# Binder mutations against a lineage-specific thermal regulator protein

The target was the lineage-specific thermal regulator protein from Planctomycetaceae.

Target sequence: MASPNASPERLSPDLVRGSLDLMALATLAEGPAYGLAVQQRLRAASGGLVEANPGTLYPLLHRLEADGLIAADWRTEEGRRRKWYALTAAGRGKLTDRAAQWYAYAEMVRGLLEPAVGPPVLAPKPA

Starting binder sequence: MTEEEIEDVIDMMEDIFEQIAEEYKASGSKSPKAELYYFRKMKASAEDFKKFDKEVYEILLSLAEKIFEKYLKQ

Backbone model:
């Protein structure tokens, strides 16, 4: 069990679920990726704090595609057909909007938390 | 879901289920409690498919059972 002064080894599922679509869009801003690669990008970018298995991530990606925020292309690589995703123009706009909202929300929450429990043990990620 | 999408999902989930089975074997524990924990972990990794596509979810549960039984016999 982590102490109050230590960084968590994993974020709670509730926190991750509320931002997972935003995080998925952010990883695709790096360039096209297939579903497992999106998962790997999330793990690497979060230092292991976020793990989204394919059973969670694939329905999310399917929904983002249905909403027109990402587009899919099927490619055969090393004998395997894989569904590759890329941000659309609408997806980049949504990413920008949702990021701005998230930053404003995080700053508000931080302002409420710091007086109650002190400054964070781990510095917030830069914008 | 199209048949290509289902095949893609099955391939990816098979890899994940095998990774979980390898974690079980690496744990060194062989007990009903450990078996249940790791089998539940497999099912949890597929859980969101239940609301998304129930037929695919049932396929993934059958796949998880087959993979876990394969590793239990080794």

Every structure and outcome here was computed, so effects on binding are plausible estimates rather than measurements.

## Round 1

The binder received leucine in place of Glu5 and lysine in place of Asp48, and predicted affinity fell. No reliable pose emerged. Glu5, in the binder's first helix, had formed a salt bridge with target Lys83; Asp48, in the second, had formed one with target Arg17. Neither replacement could supply a negative charge, a possible cause of the decline.

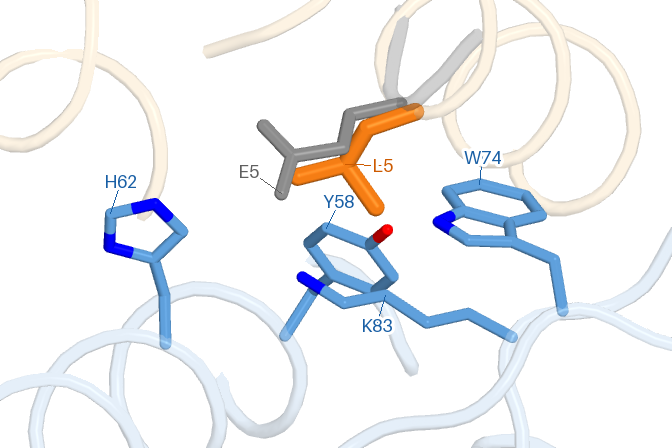
Leucine in place of Glu5, overlaid on the earlier pose near target Tyr58, His62, Trp74 and Lys83, with the old side chain gray, the new orange and target residues blue. In every panel, a dashed line is a polar contact in that particular model; the text counts only contacts that most of the models share.

## Round 2

Glutamate in place of Asp48 left predicted binding essentially unchanged. The longer acid still rested on target Gly55 and Thr56 but lost the bridge to Arg17, suggesting that this pairing was dispensable. The starting binder remained the working design.

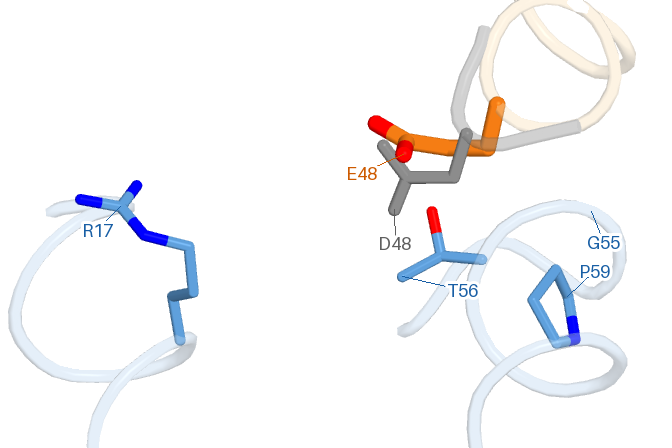
Glutamate in place of Asp48, with target Arg17, Gly55, Thr56 and Pro59.

## Round 3

With asparagine in place of both Glu4 and Met12, the variant scored level with the working design and was not adopted. Position 4 lost its salt bridge to target Arg81. Position 12 gave up packing on target Pro54 but hydrogen-bonded to Tyr58, Arg82 and the Leu36 backbone, perhaps offsetting the losses.

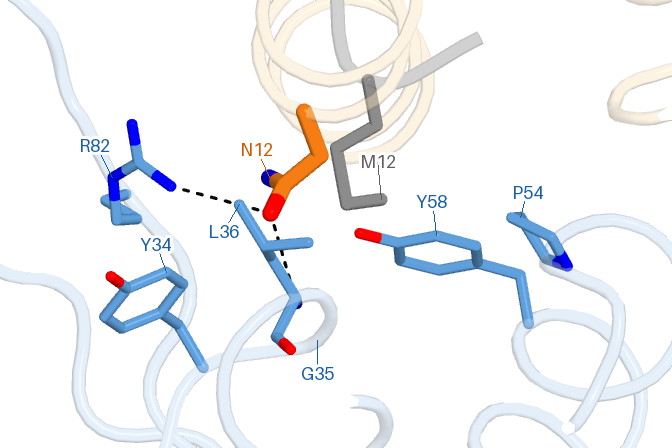
Asparagine in place of Met12, with target Leu36, Pro54, Tyr58 and Arg82.

## Round 4

This round put glutamate in place of Met1, methionine in place of both Glu4 and Val9, and arginine in place of Asp11. Predicted binding was weaker, and the pose uncertain. Met1 and Val9 had packed on target Tyr58, while Glu4 had paired with Arg81. Asp11 had only grazed target Arg80, but arginine there may have introduced repulsion.

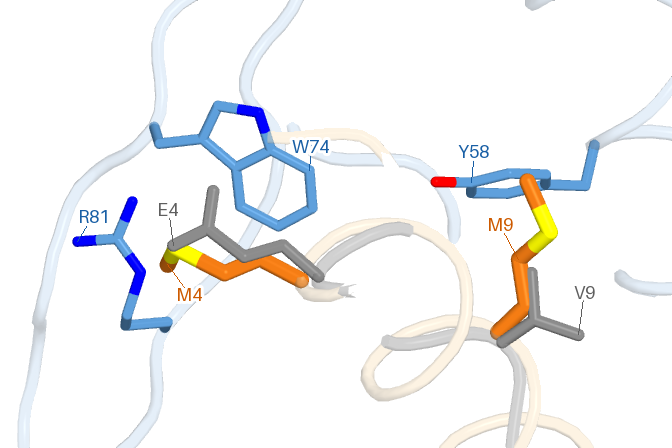
Methionine in place of Glu4 and Val9, overlaid on the earlier pose near target Tyr58, Trp74 and Arg81.

## Round 5

Histidine in place of Glu5 and tyrosine in place of Asp15 made a variant that was inferior by the score. It had no dependable pose. The original acids had paired with target Lys83 and Arg80, respectively, so the first helix may have lost its hold on these basic strand residues.

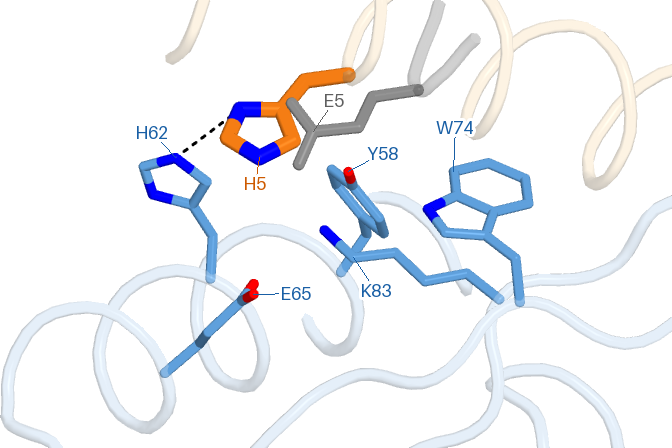
Histidine in place of Glu5, with target His62, Glu65, Trp74 and Lys83.

## Round 6

With phenylalanine in place of Glu5 and glutamine in place of Asp8, predicted affinity fell. Asp8 had hydrogen-bonded to target Tyr58 and lain against Trp74. Glutamine can also hydrogen-bond, but together the mutations removed two acids near target Lys83. Without a trustworthy pose, the cause stayed unclear.

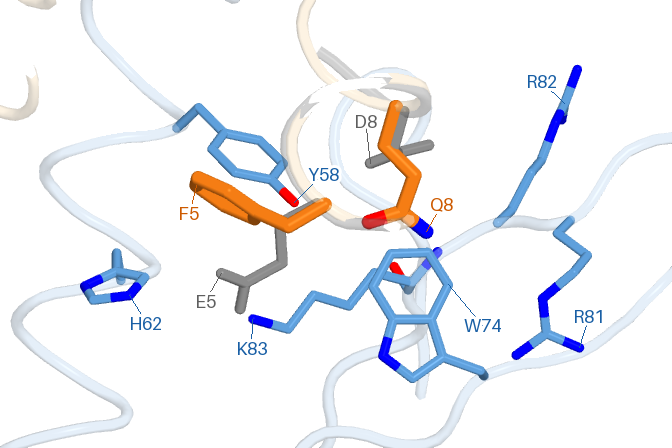
Phenylalanine in place of Glu5 and glutamine in place of Asp8, overlaid on the earlier pose near target Tyr58, Trp74 and Lys83.

## Round 7

Aspartate in place of Glu5 made no appreciable difference to predicted affinity and was not kept. The shorter acid retained the bridge to target Lys83 and hydrogen-bonded to His62. It no longer sat near the like charge of target Glu65, but it also stopped packing on Trp74, apparently an even exchange.

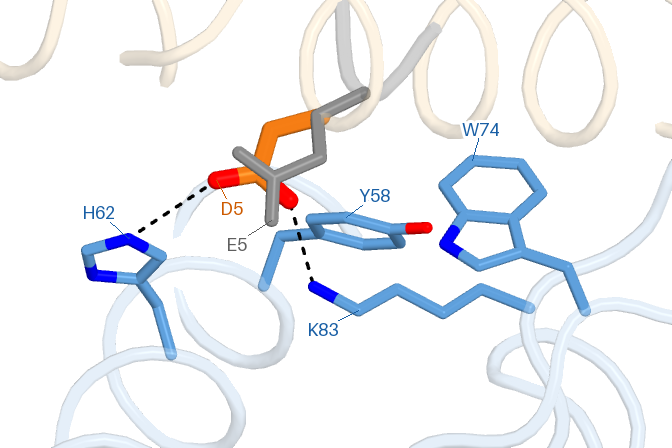
Aspartate in place of Glu5, with target His62, Trp74 and Lys83.

## Round 8

The mutations were alanine in place of both Met12 and Ser45, lysine in place of Glu22, and glutamate in place of Phe52. The variant scored below the working design and could not be placed reliably. Met12 had covered target Pro54 and Tyr58, and Phe52 had covered Pro59 and His62, so lost nonpolar packing was a plausible cause. Ser45 had bonded to the target through its backbone, and Glu22 had lacked any steady contact.

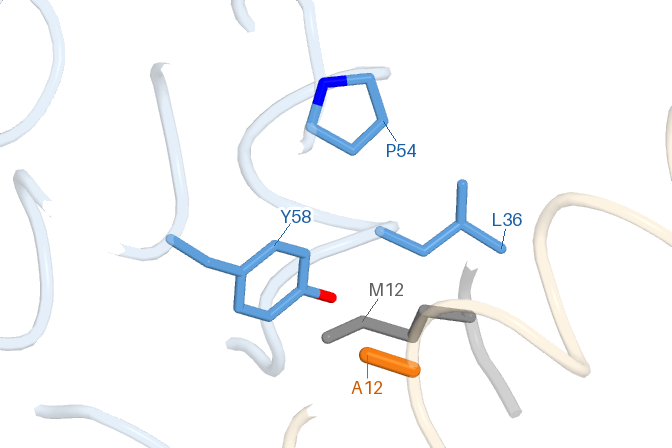
Alanine in place of Met12, with target Leu36, Pro54 and Tyr58.

## Round 9

Phenylalanine in place of Met12 made predicted binding much stronger. The ring kept methionine's contacts with target Pro54 and Tyr58 and also reached Gly35 and Leu57, probably filling the space between two target helices more completely. The pose shifted: binder Asp8 gained a salt bridge with target Lys83, while binder Glu4 left Trp74 and Arg81. This variant became the working design.

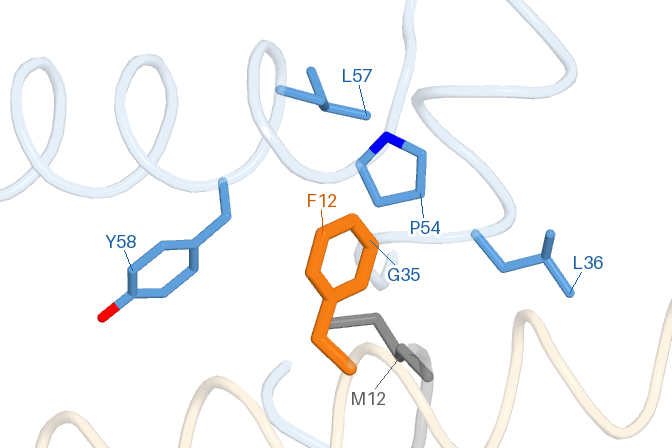
Phenylalanine in place of Met12, with target Gly35, Pro54, Leu57 and Tyr58.

## Round 10

With methionine in place of Glu5 and glutamate in place of Asp48, predicted affinity rose, and both mutations were carried forward. In the shifted pose, Glu5 had contacted target His62 rather than Lys83, which may have made its charge expendable; methionine kept that packing without the hydrogen bond. Glu48 reached target Asn53 and hydrogen-bonded to the Gly55 backbone. The same mutation had been neutral in round 2, but in a different pose, so the credit could not be divided.

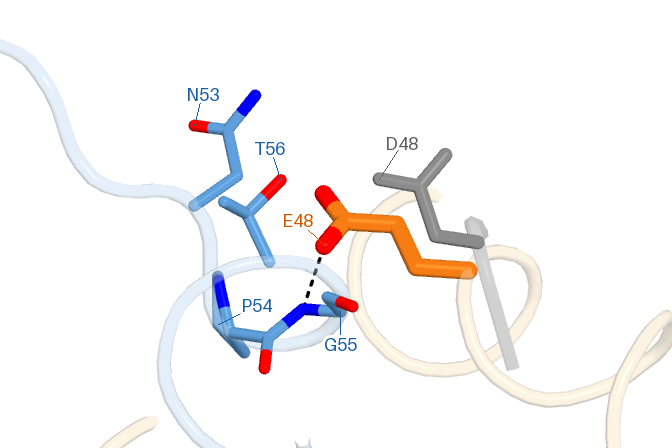
Glutamate in place of Asp48, with target Asn53, Pro54 and Gly55.

## Round 11

The binder took glutamate in place of Asp8, aspartate in place of both Gln19 and Ser45, and methionine in place of Phe52. Superior by the score, this became the working design.

Glu8 preserved the hydrogen bond to target Tyr58 and the bridge to Lys83, while its longer chain also lay against Trp74. Asp19 stayed on target Leu36, Asp45 settled on Pro54, which serine had scarcely reached, and Met52 added Gly55 to the existing Pro59 contact. Binder Asp11 gained a bridge to target Arg81, and binder Glu48 a hydrogen bond to Asn53. Several modest improvements may have added up.

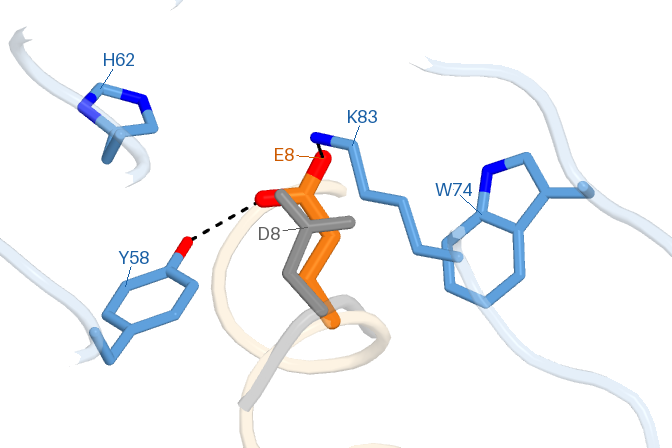
Glutamate in place of Asp8, with target Tyr58, Trp74 and Lys83.

## Round 12

Next came leucine in place of Glu8, tryptophan in place of Asp19, methionine in place of Asp45 and valine in place of Met52. Predicted affinity fell sharply, and no credible pose remained. Leucine could not reproduce Glu8's polar bonds to target Tyr58 and Lys83, though the other mutations may also have disturbed packing on Leu36, Pro54 and Pro59.

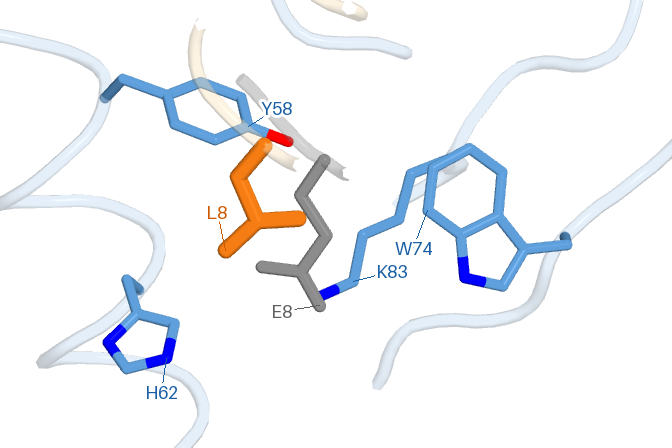
Leucine in place of Glu8, with target Tyr58, Trp74 and Lys83.

## Round 13

Arginine in place of Glu8, isoleucine in place of Glu48, and leucine in place of both Ile16 and Phe49 gave far weaker predicted binding. The pose was unresolved. Arginine put a positive charge where target Lys83 had found an acid, and isoleucine lacked Glu48's hydrogen-bonding side chain. Ile16 and Phe49 had both packed on target Pro54, so that fit may have suffered too.

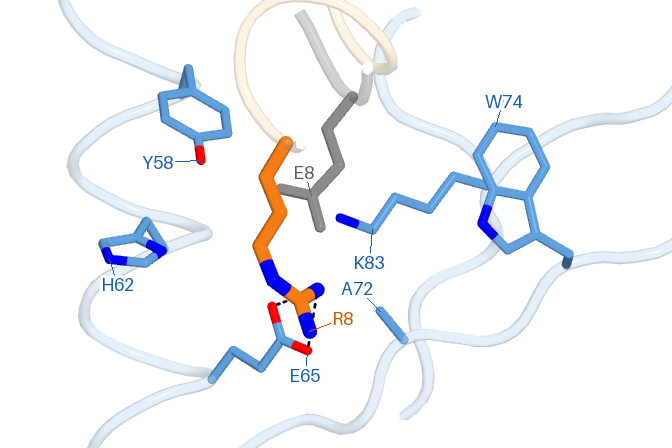
Arginine in place of Glu8, with target Tyr58, Glu65, Trp74 and Lys83.

## Round 14

A variant with lysine in place of Glu18 and isoleucine in place of Phe49 scored below the working design. Lys18 turned a salt bridge with target Arg80 into a meeting of like charges. Ile49 touched only target Pro54, whereas the ring had also covered Gly55 and Tyr58. Binder Met52 reached Tyr58 instead, apparently without making up for the losses.

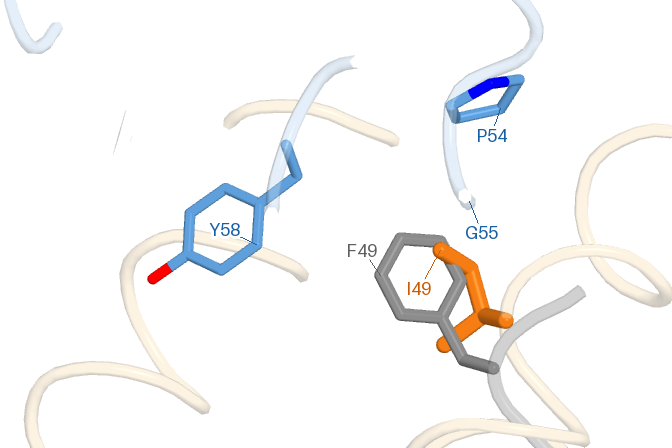
Isoleucine in place of Phe49, with target Pro54, Gly55 and Tyr58.

## Round 15

This round combined tyrosine in place of Glu8, leucine in place of Val9, asparagine in place of Asp15 and serine in place of Glu48. The result was far inferior by the score. Leu9 still packed on target Tyr58, but Tyr8 merely brushed Tyr58 and His62. Asn15 exchanged salt bridges with target Arg80 and Arg82 for a hydrogen bond to the Lys83 backbone, and Ser48 lost the hydrogen bond to Asn53. Binder Asp19 picked up Arg80, but the net loss of charge pairing probably mattered.

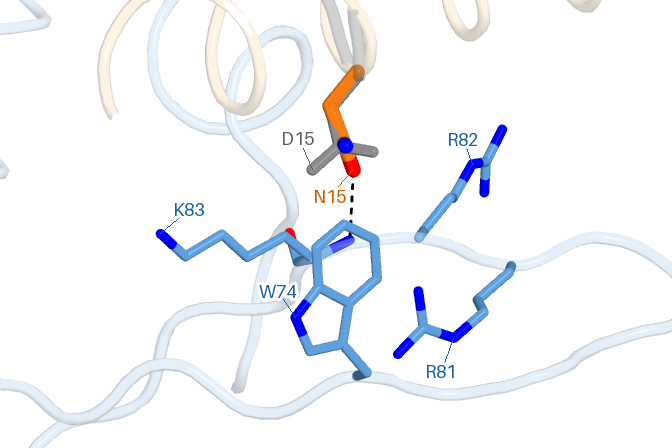
Asparagine in place of Asp15, with the old binder overlaid on the new pose near target Trp74, Arg81, Arg82 and Lys83.

## Round 16

The binder received leucine in place of Ile16, valine in place of Asp19, aspartate in place of Glu48 and tyrosine in place of Met52. Predicted affinity fell steeply. Asp48 no longer hydrogen-bonded to target Asn53, and Tyr52 traded packing on Gly55 and Pro59 for a hydrogen bond to the Gly55 backbone. Leu16 kept target Pro54 and added Leu36, which Val19 also touched. These modest contact changes did not fully explain so large a fall.

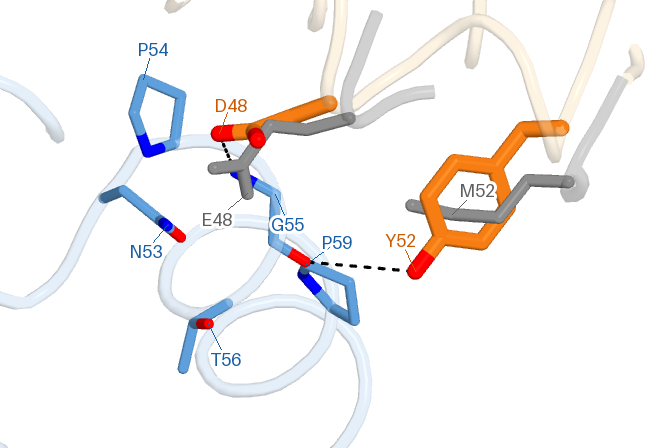
Aspartate in place of Glu48 and tyrosine in place of Met52, with target Asn53, Gly55 and Pro59.

## What the predictions favored

The round 11 design was the best overall, with a confidently modelled interface and far stronger predicted binding than the starting binder.

Final binder sequence: MTEEMIEEVIDFMEDIFEDIAEEYKASGSKSPKAELYYFRKMKADAEEFKKMDKEVYEILLSLAEKIFEKYLKQ

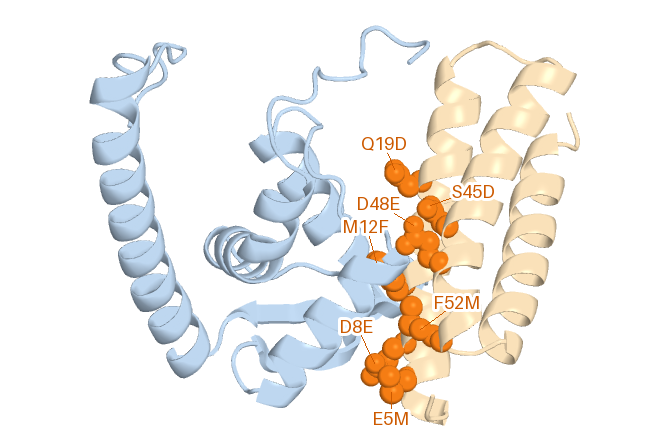
The final complex, with the target pale blue, the binder pale orange and side chains that differ from the start as orange spheres.

The predictions favored a nonpolar center over target Pro54 and Tyr58. Phenylalanine at binder position 12 gave the only gain traceable to a single mutation, and Val9, Met13, Ile16 and Phe49 completed this patch. At its margins, binder Met5 lay on target His62 and Met52 on Pro59.

Beside this center, the predictions favored acids facing the target's basic strand: binder Glu8 with Lys83, Asp11 with Arg81, Asp15 with Arg80 and Arg82, and Glu18 with Arg80. At binder position 48, glutamate was long enough to hydrogen-bond to target Asn53.

The changes to avoid, by these predictions, were removing or reversing the charges at binder positions 8, 11, 15, 18 and 48, and putting a small aliphatic residue at 12 or 49. Each was tested only alongside other mutations, so its individual cost remained uncertain.